User: The target is a MarR family DNA-binding transcriptional regulator from Clostridium: MREIEQNYGESLYGIFHQVIKLNFHRAHQLLEKIGLHPGQAHLLGVIGHEEGISQNQLAKVLNIKPATVTGMIKKLEKAGFIKRKVDEADQRVMRVYTTEIGKELSLELKSYYNGIKKECFKNFTEDELVIFRRLLMQMKSNLEEITNKNLDNCND

The starting binder is a nanobody: EVQLVESGGGLVQPGRSLTLSCAASGFTSGFNVMGWYRQAPGKQRELVAAISDDDSKYADSVKGRFTISRDNAKNSIYLQMNSLRPEDTALYYCARLVLRTLDNPKKYWGQGTQVTVSS

Predicted starting complex, target first:
Amino acid sequence: MREIEQNYGESLYGIFHQVIKLNFHRAHQLLEKIGLHPGQAHLLGVIGHEEGISQNQLAKVLNIKPATVTGMIKKLEKAGFIKRKVDEADQRVMRVYTTEIGKELSLELKSYYNGIKKECFKNFTEDELVIFRRLLMQMKSNLEEITNKNLDNCND
Amino acid sequence: EVQLVESGGGLVQPGRSLTLSCAASGFTSGFNVMGWYRQAPGKQRELVAAISDDDSKYADSVKGRFTISRDNAKNSIYLQMNSLRPEDTALYYCARLVLRTLDNPKKYWGQGTQVTVSS
Repeated sequence: MREIEQNYGESLYGIFHQVIKLNFHRAHQLLEKIGLHPGQAHLLGVIGHEEGISQNQLAKVLNIKPATVTGMIKKLEKAGFIKRKVDEADQRVMRVYTTEIGKELSLELKSYYNGIKKECFKNFTEDELVIFRRLLMQMKSNLEEITNKNLDNCND
Repeated sequence: EVQLVESGGGLVQPGRSLTLSCAASGFTSGFNVMGWYRQAPGKQRELVAAISDDDSKYADSVKGRFTISRDNAKNSIYLQMNSLRPEDTALYYCARLVLRTLDNPKKYWGQGTQVTVSS
């Protein structure tokens, strides 16, 4: 039992999984000081990057169920970090925006992620960071091709 | 006792510079974002700039002209305002958001310092 877990933890793909889990755990430790779950922090980050994103598009970007997004939005809205507005042209579309204190929360969250980044890349050389970035981008591209995510790239 | 005390406001000519200061006291460690807000007559209060431990954010109207900075030893933040315009005329407030839980955010405000940009 423990030997199987140790062998998985030593494989390249097993190590990648462990890094993802540890990063999430570290983010959770920092966010618990303010009662925020990492998923909610990610949601706020996406809204801050694209103010006025529709609630449906937000669920797609995060790849989670619409009901889950609605629950997260309601919590953040009740706390005053985001606000929702019905689209003027289509009343079935709900758009989401950060408030001013939501922008302040986003700034604190960036500080938390910068701290995690410094912790994660401690003792890396510049050459190692360059190589690591290239390798991660290749993995990202391979996974994007598999998912066939084809957002209209003319939107960029 | 929690306090935010602003200083450095005044009357200046367009194109000139001014530095605002805010000293914070009575706050414990934790959520550390502080910010500058402004309210012009007849308008809503708006965020001008905010600063965390190692990052900052600016309103679009002040990017490239204003710089927020922090001195943790003095528990103070500053707003360097360059290339001032008449539309920057407002009462400027220092503010600090305090979170213990997501459900109970509380924002503390200073009394404000007036900045008037006029010929």

Where do they meet?

Expert: The site is mostly helical. Binder loops CDR1 and CDR3 cover the target's hydrophobic I34, L36, F81, I101 and L105, while CDR2 lies by target L107 and S111. The target's acidic E104 and E108 offer polar partners. Numbering runs sequentially along each chain, without an antibody scheme. All structures and binding effects here are computed predictions, not measurements.

User: What does swapping binder N to K at position 32 do?

Expert: The two designs are about level by the score. This CDR1 residue hydrogen-bonds to target E108 through its backbone both before and after, which may explain why the side chain matters little. N32 stays.

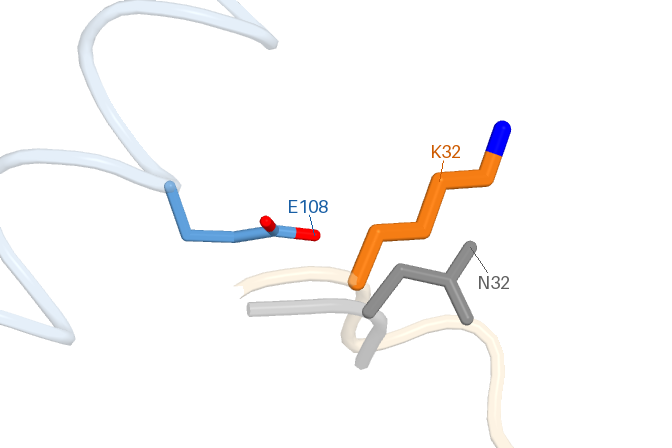
N to K at position 32 beside target E108, with the old side chain gray, the new one orange and the target blue. The close-ups each come from a single predicted structure, whose polar contacts are dashed; the text follows the consensus of the predictions, so the two can differ.

User: And V to R at position 33?

Expert: It underperforms in silico. V33 in CDR1 rests against target E104 and E108, but with arginine the binder cannot be placed reliably. The charge suits those glutamates, so the long side chain may simply lack room.

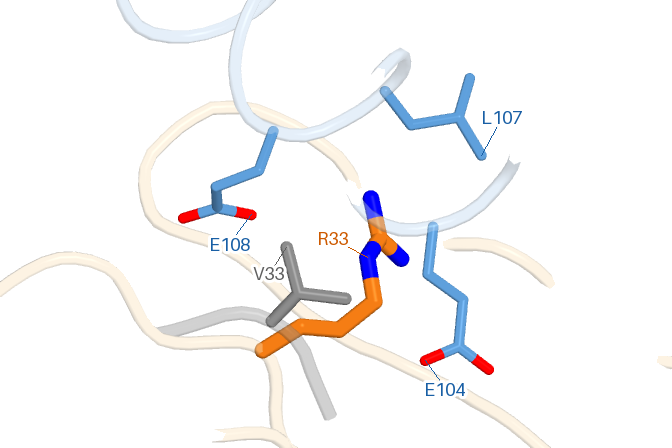
V to R at position 33, with target E104, L107 and E108.

User: How about K to Y at position 107 of the binder?

Expert: That swap comes out behind in the prediction. K107 in CDR3 forms a salt bridge with target E104, and the variant's docking is uncertain. Losing the positive charge is a plausible cause.

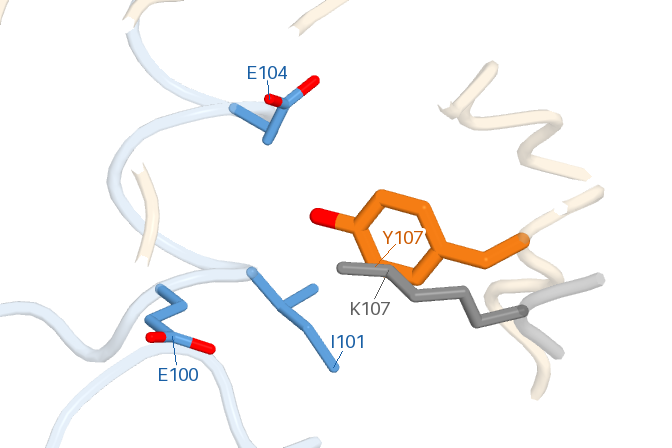
K to Y at position 107, with target E100, I101 and E104.

User: What if one step combines S to T at position 52 and T to S at position 101?

Expert: The pair is inferior by the score. Beforehand, S52 in CDR2 sits against target L107, and T101 in CDR3 only grazes target I34. Afterward there is no dependable complex, and the effects of adding one methyl group and removing another cannot be separated.

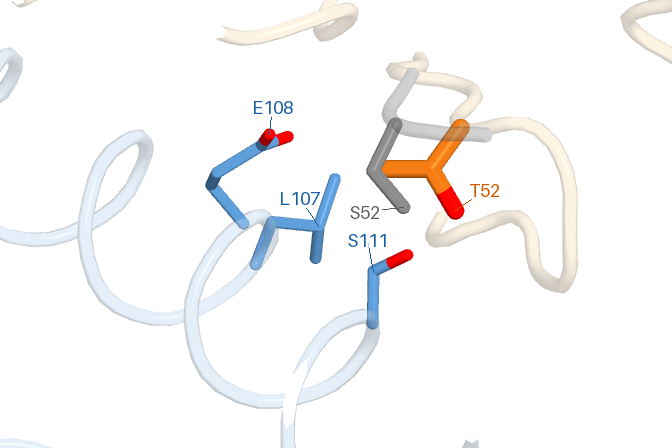
S to T at position 52, with target L107, E108 and S111.

User: And I to L at position 51 with P to L at position 105?

Expert: Together they underperform in silico. Binder I51 in CDR2 hardly reaches target L107, whereas P105 in CDR3 leans on target F81. The variant has no trustworthy placement. Proline may help shape the loop, but this step does not isolate it.

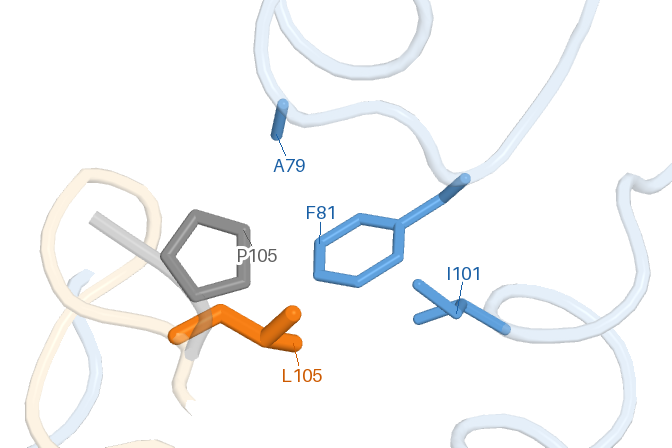
P to L at position 105, with target A79, F81 and I101.

User: What about V to N at position 33?

Expert: Asparagine comes out behind in the prediction. Valine's contacts with target E104 and E108 give way to an uncertain arrangement. Like arginine, asparagine lacks valine's branch next to the backbone, so shape may matter here.

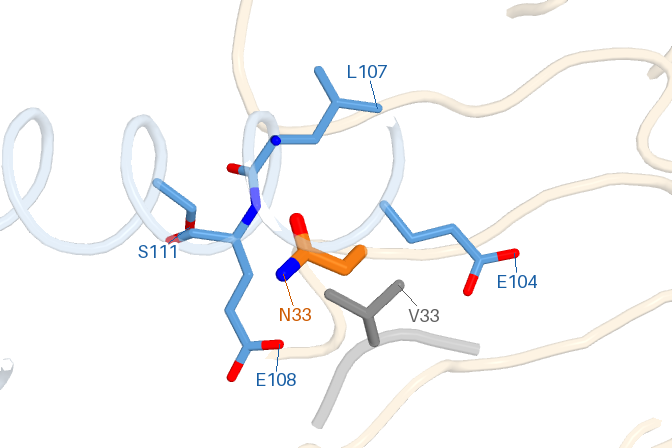
V to N at position 33, with target E104, L107, E108 and S111.

User: How does S to G at position 52 fare?

Expert: By the score, it is inferior. Glycine removes the side chain lying by target L107, and the docking becomes doubtful. Lost contact or a looser CDR2 could be responsible.

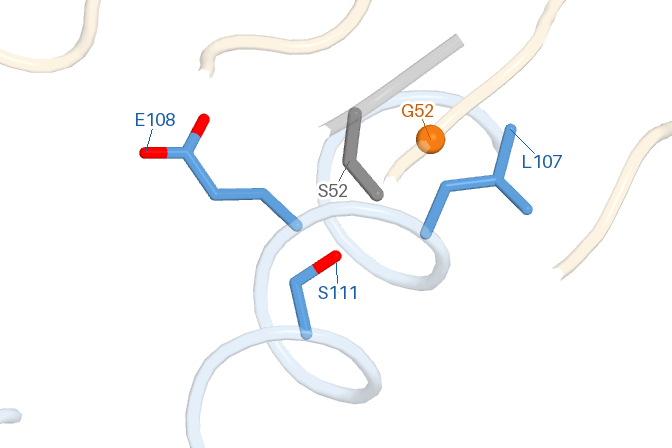
S to G at position 52, with target L107, E108 and S111.

User: Take D to G at position 53 with D to P at position 54.

Expert: This step underperforms in silico. In CDR2, D53 just brushes target S111, while D54 hydrogen-bonds to it and forms a salt bridge with target K118. The variant yields no reliable complex. Both carboxylates go and the backbone's flexibility changes, so the cause stays open.

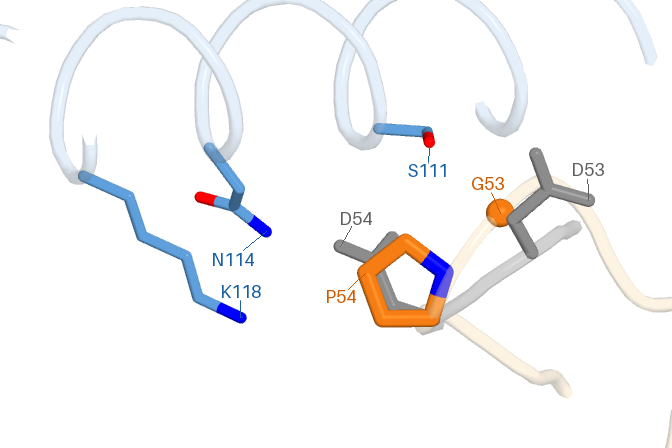
D to G at position 53 and D to P at position 54, with target S111, N114 and K118.

User: And L to W at position 99?

Expert: The prediction puts tryptophan behind. L99 in CDR3 nestles against target I34 and F81, and the variant cannot be positioned with confidence. The double ring is hydrophobic but perhaps too bulky there.

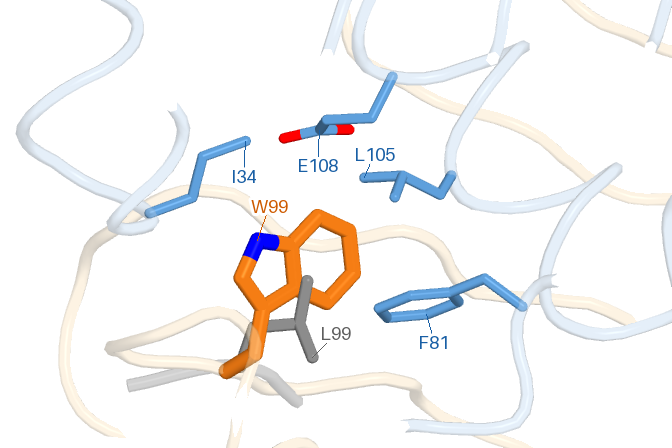
L to W at position 99, with target I34, F81, L105 and E108.

User: What about F to W at position 31 plus S to V at position 56?

Expert: That combination is inferior by the score, so the starting design stays. F31 in CDR1 fits against target I34, L105 and E108, while S56 in CDR2 skims target L107. The new placement is uncertain. Crowding at position 31 is possible, though either swap could be responsible.

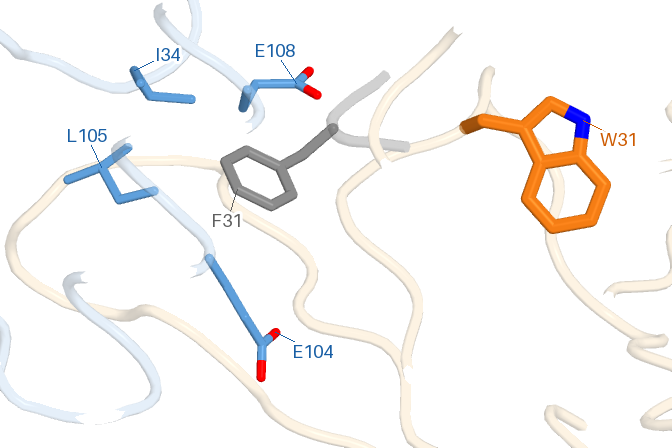
F to W at position 31, laid onto the earlier design's pose, with target I34, E104, L105 and E108.

User: What happens with K to Y at position 57?

Expert: It outperforms the start in silico and becomes the best design so far. K57 in CDR2 lies against target L107, whereas Y57 settles against target K103. An aromatic ring can rest along a lysine's hydrocarbon stem, and removing a positive charge near that lysine may also help.

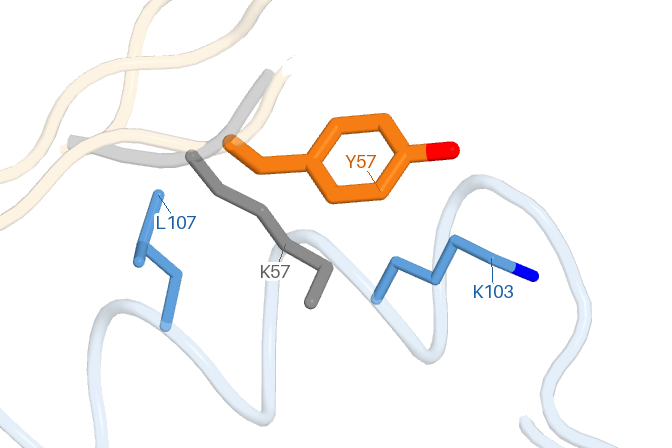
K to Y at position 57, with target K103 and L107.

User: From there, what about Y to R at position 57 with L to Y at position 102?

Expert: The pair comes out behind in the prediction, so Y57 and L102 stay. Binder R57 only brushes target K103 and S106. In CDR3, Y102 keeps leucine's backbone hydrogen bond to target I34 and its contacts with L36, L76 and F81, trading K75 for A79. Elsewhere, binder F31 shifts from target L105 to Y112, and framework Y37 loses its packing against target E100 and E104. Either swap could drive this rearrangement.

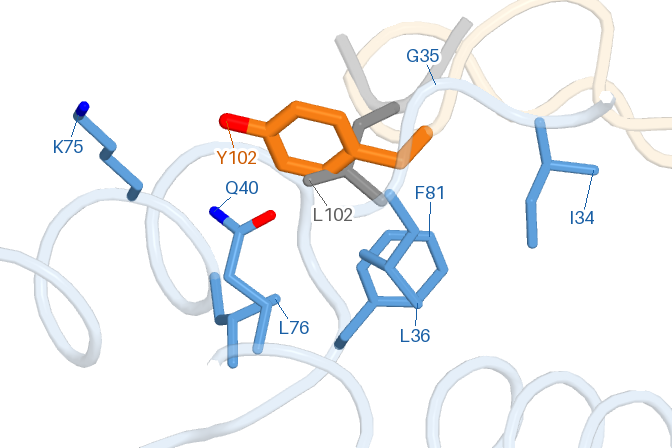
L to Y at position 102, with target I34, G35, L36, Q40, K75, L76 and F81.

User: And F to L at position 31 with A to G at position 50?

Expert: This is far inferior by the score to the best design so far. There, binder F31 contacts target L105 and E108, and A50 in CDR2 lightly meets target E104 and L107. With both side chains trimmed, no dependable complex emerges. Lost packing is plausible, but neither swap is tested alone.

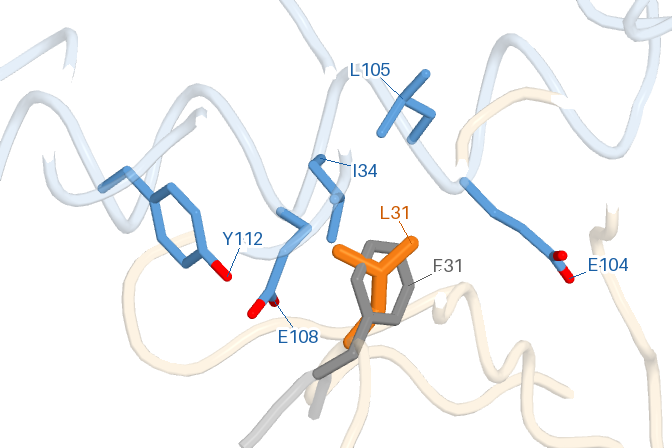
F to L at position 31, with target I34, E104, L105, E108 and Y112.

User: How does V to T at position 33 fare?

Expert: Threonine comes out ahead in the prediction and is carried forward with Y57. Valine contacts target E104, L107 and E108. T33 keeps the glutamate contacts and hydrogen-bonds to E108 through both backbone and side chain, although binder L102 loses its backbone bond to target I34. Unlike arginine or asparagine, threonine offers a donor within valine's branched shape, which probably explains the difference.

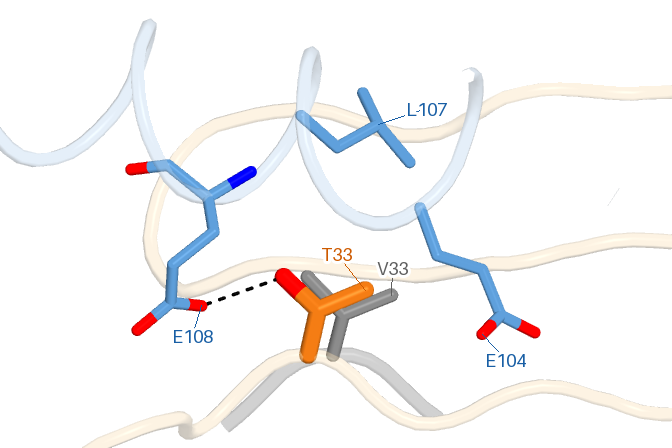
V to T at position 33, with target E104, L107 and E108.

User: What about G to P at position 30 with D to Y at position 53?

Expert: The pair outperforms the best design so far in silico, and both swaps are kept. In CDR1, G30 scarcely reaches target E108 and Y112, whereas P30 rests on target K33. Binder Y53 turns a glancing contact with target S111 into closer packing. Binder S52 gains a hydrogen bond to target E108, while binder D55 loses its contact with target L107 and its salt bridge to K110. A stiffer loop or the ring's broader surface may help, but the credit cannot be divided.

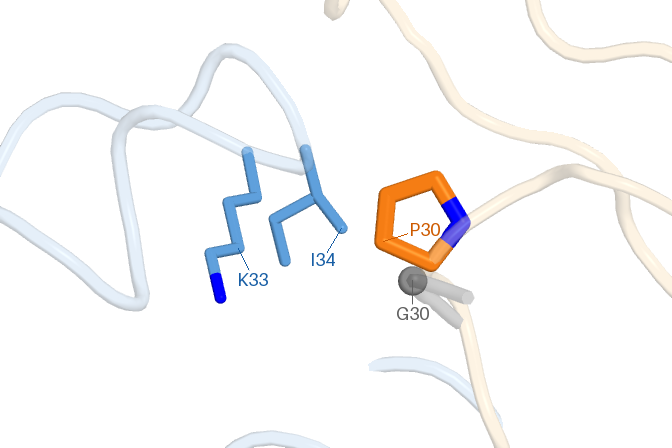
G to P at position 30, with target K33 and I34.

User: Which design is best overall?

Expert: The one carrying P30, T33, Y53 and Y57. It is far superior to the start by the score, and its interface is confidently predicted: EVQLVESGGGLVQPGRSLTLSCAASGFTSPFNTMGWYRQAPGKQRELVAAISYDDSYYADSVKGRFTISRDNAKNSIYLQMNSLRPEDTALYYCARLVLRTLDNPKKYWGQGTQVTVSS

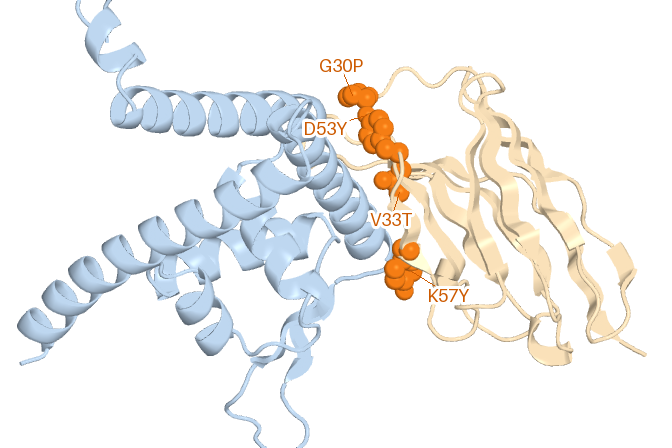
The whole final complex, with the target pale blue, the binder pale orange and the side chains that differ from the start as orange spheres.

User: What does this target want from a binder?

Expert: The predictions favor hydrophobic cover for target I34, L36, F81 and L105, supplied by binder F31, L99, L102 and P105. They also favor partners for the target's glutamates: small hydroxyl side chains at binder positions 33 and 52 for E108, and the binder's Y37 hydroxyl and K107 charge for E104. Tyrosine at binder position 57 suits target K103 and L107, while P30 and Y53 are supported only as a pair.

On the binder, the predictions argue against arginine or asparagine at 33, glycine at 52, tryptophan at 99 and tyrosine at 107. Replacing F31, D54, L102 or P105 also looks risky, though that evidence comes only from paired swaps.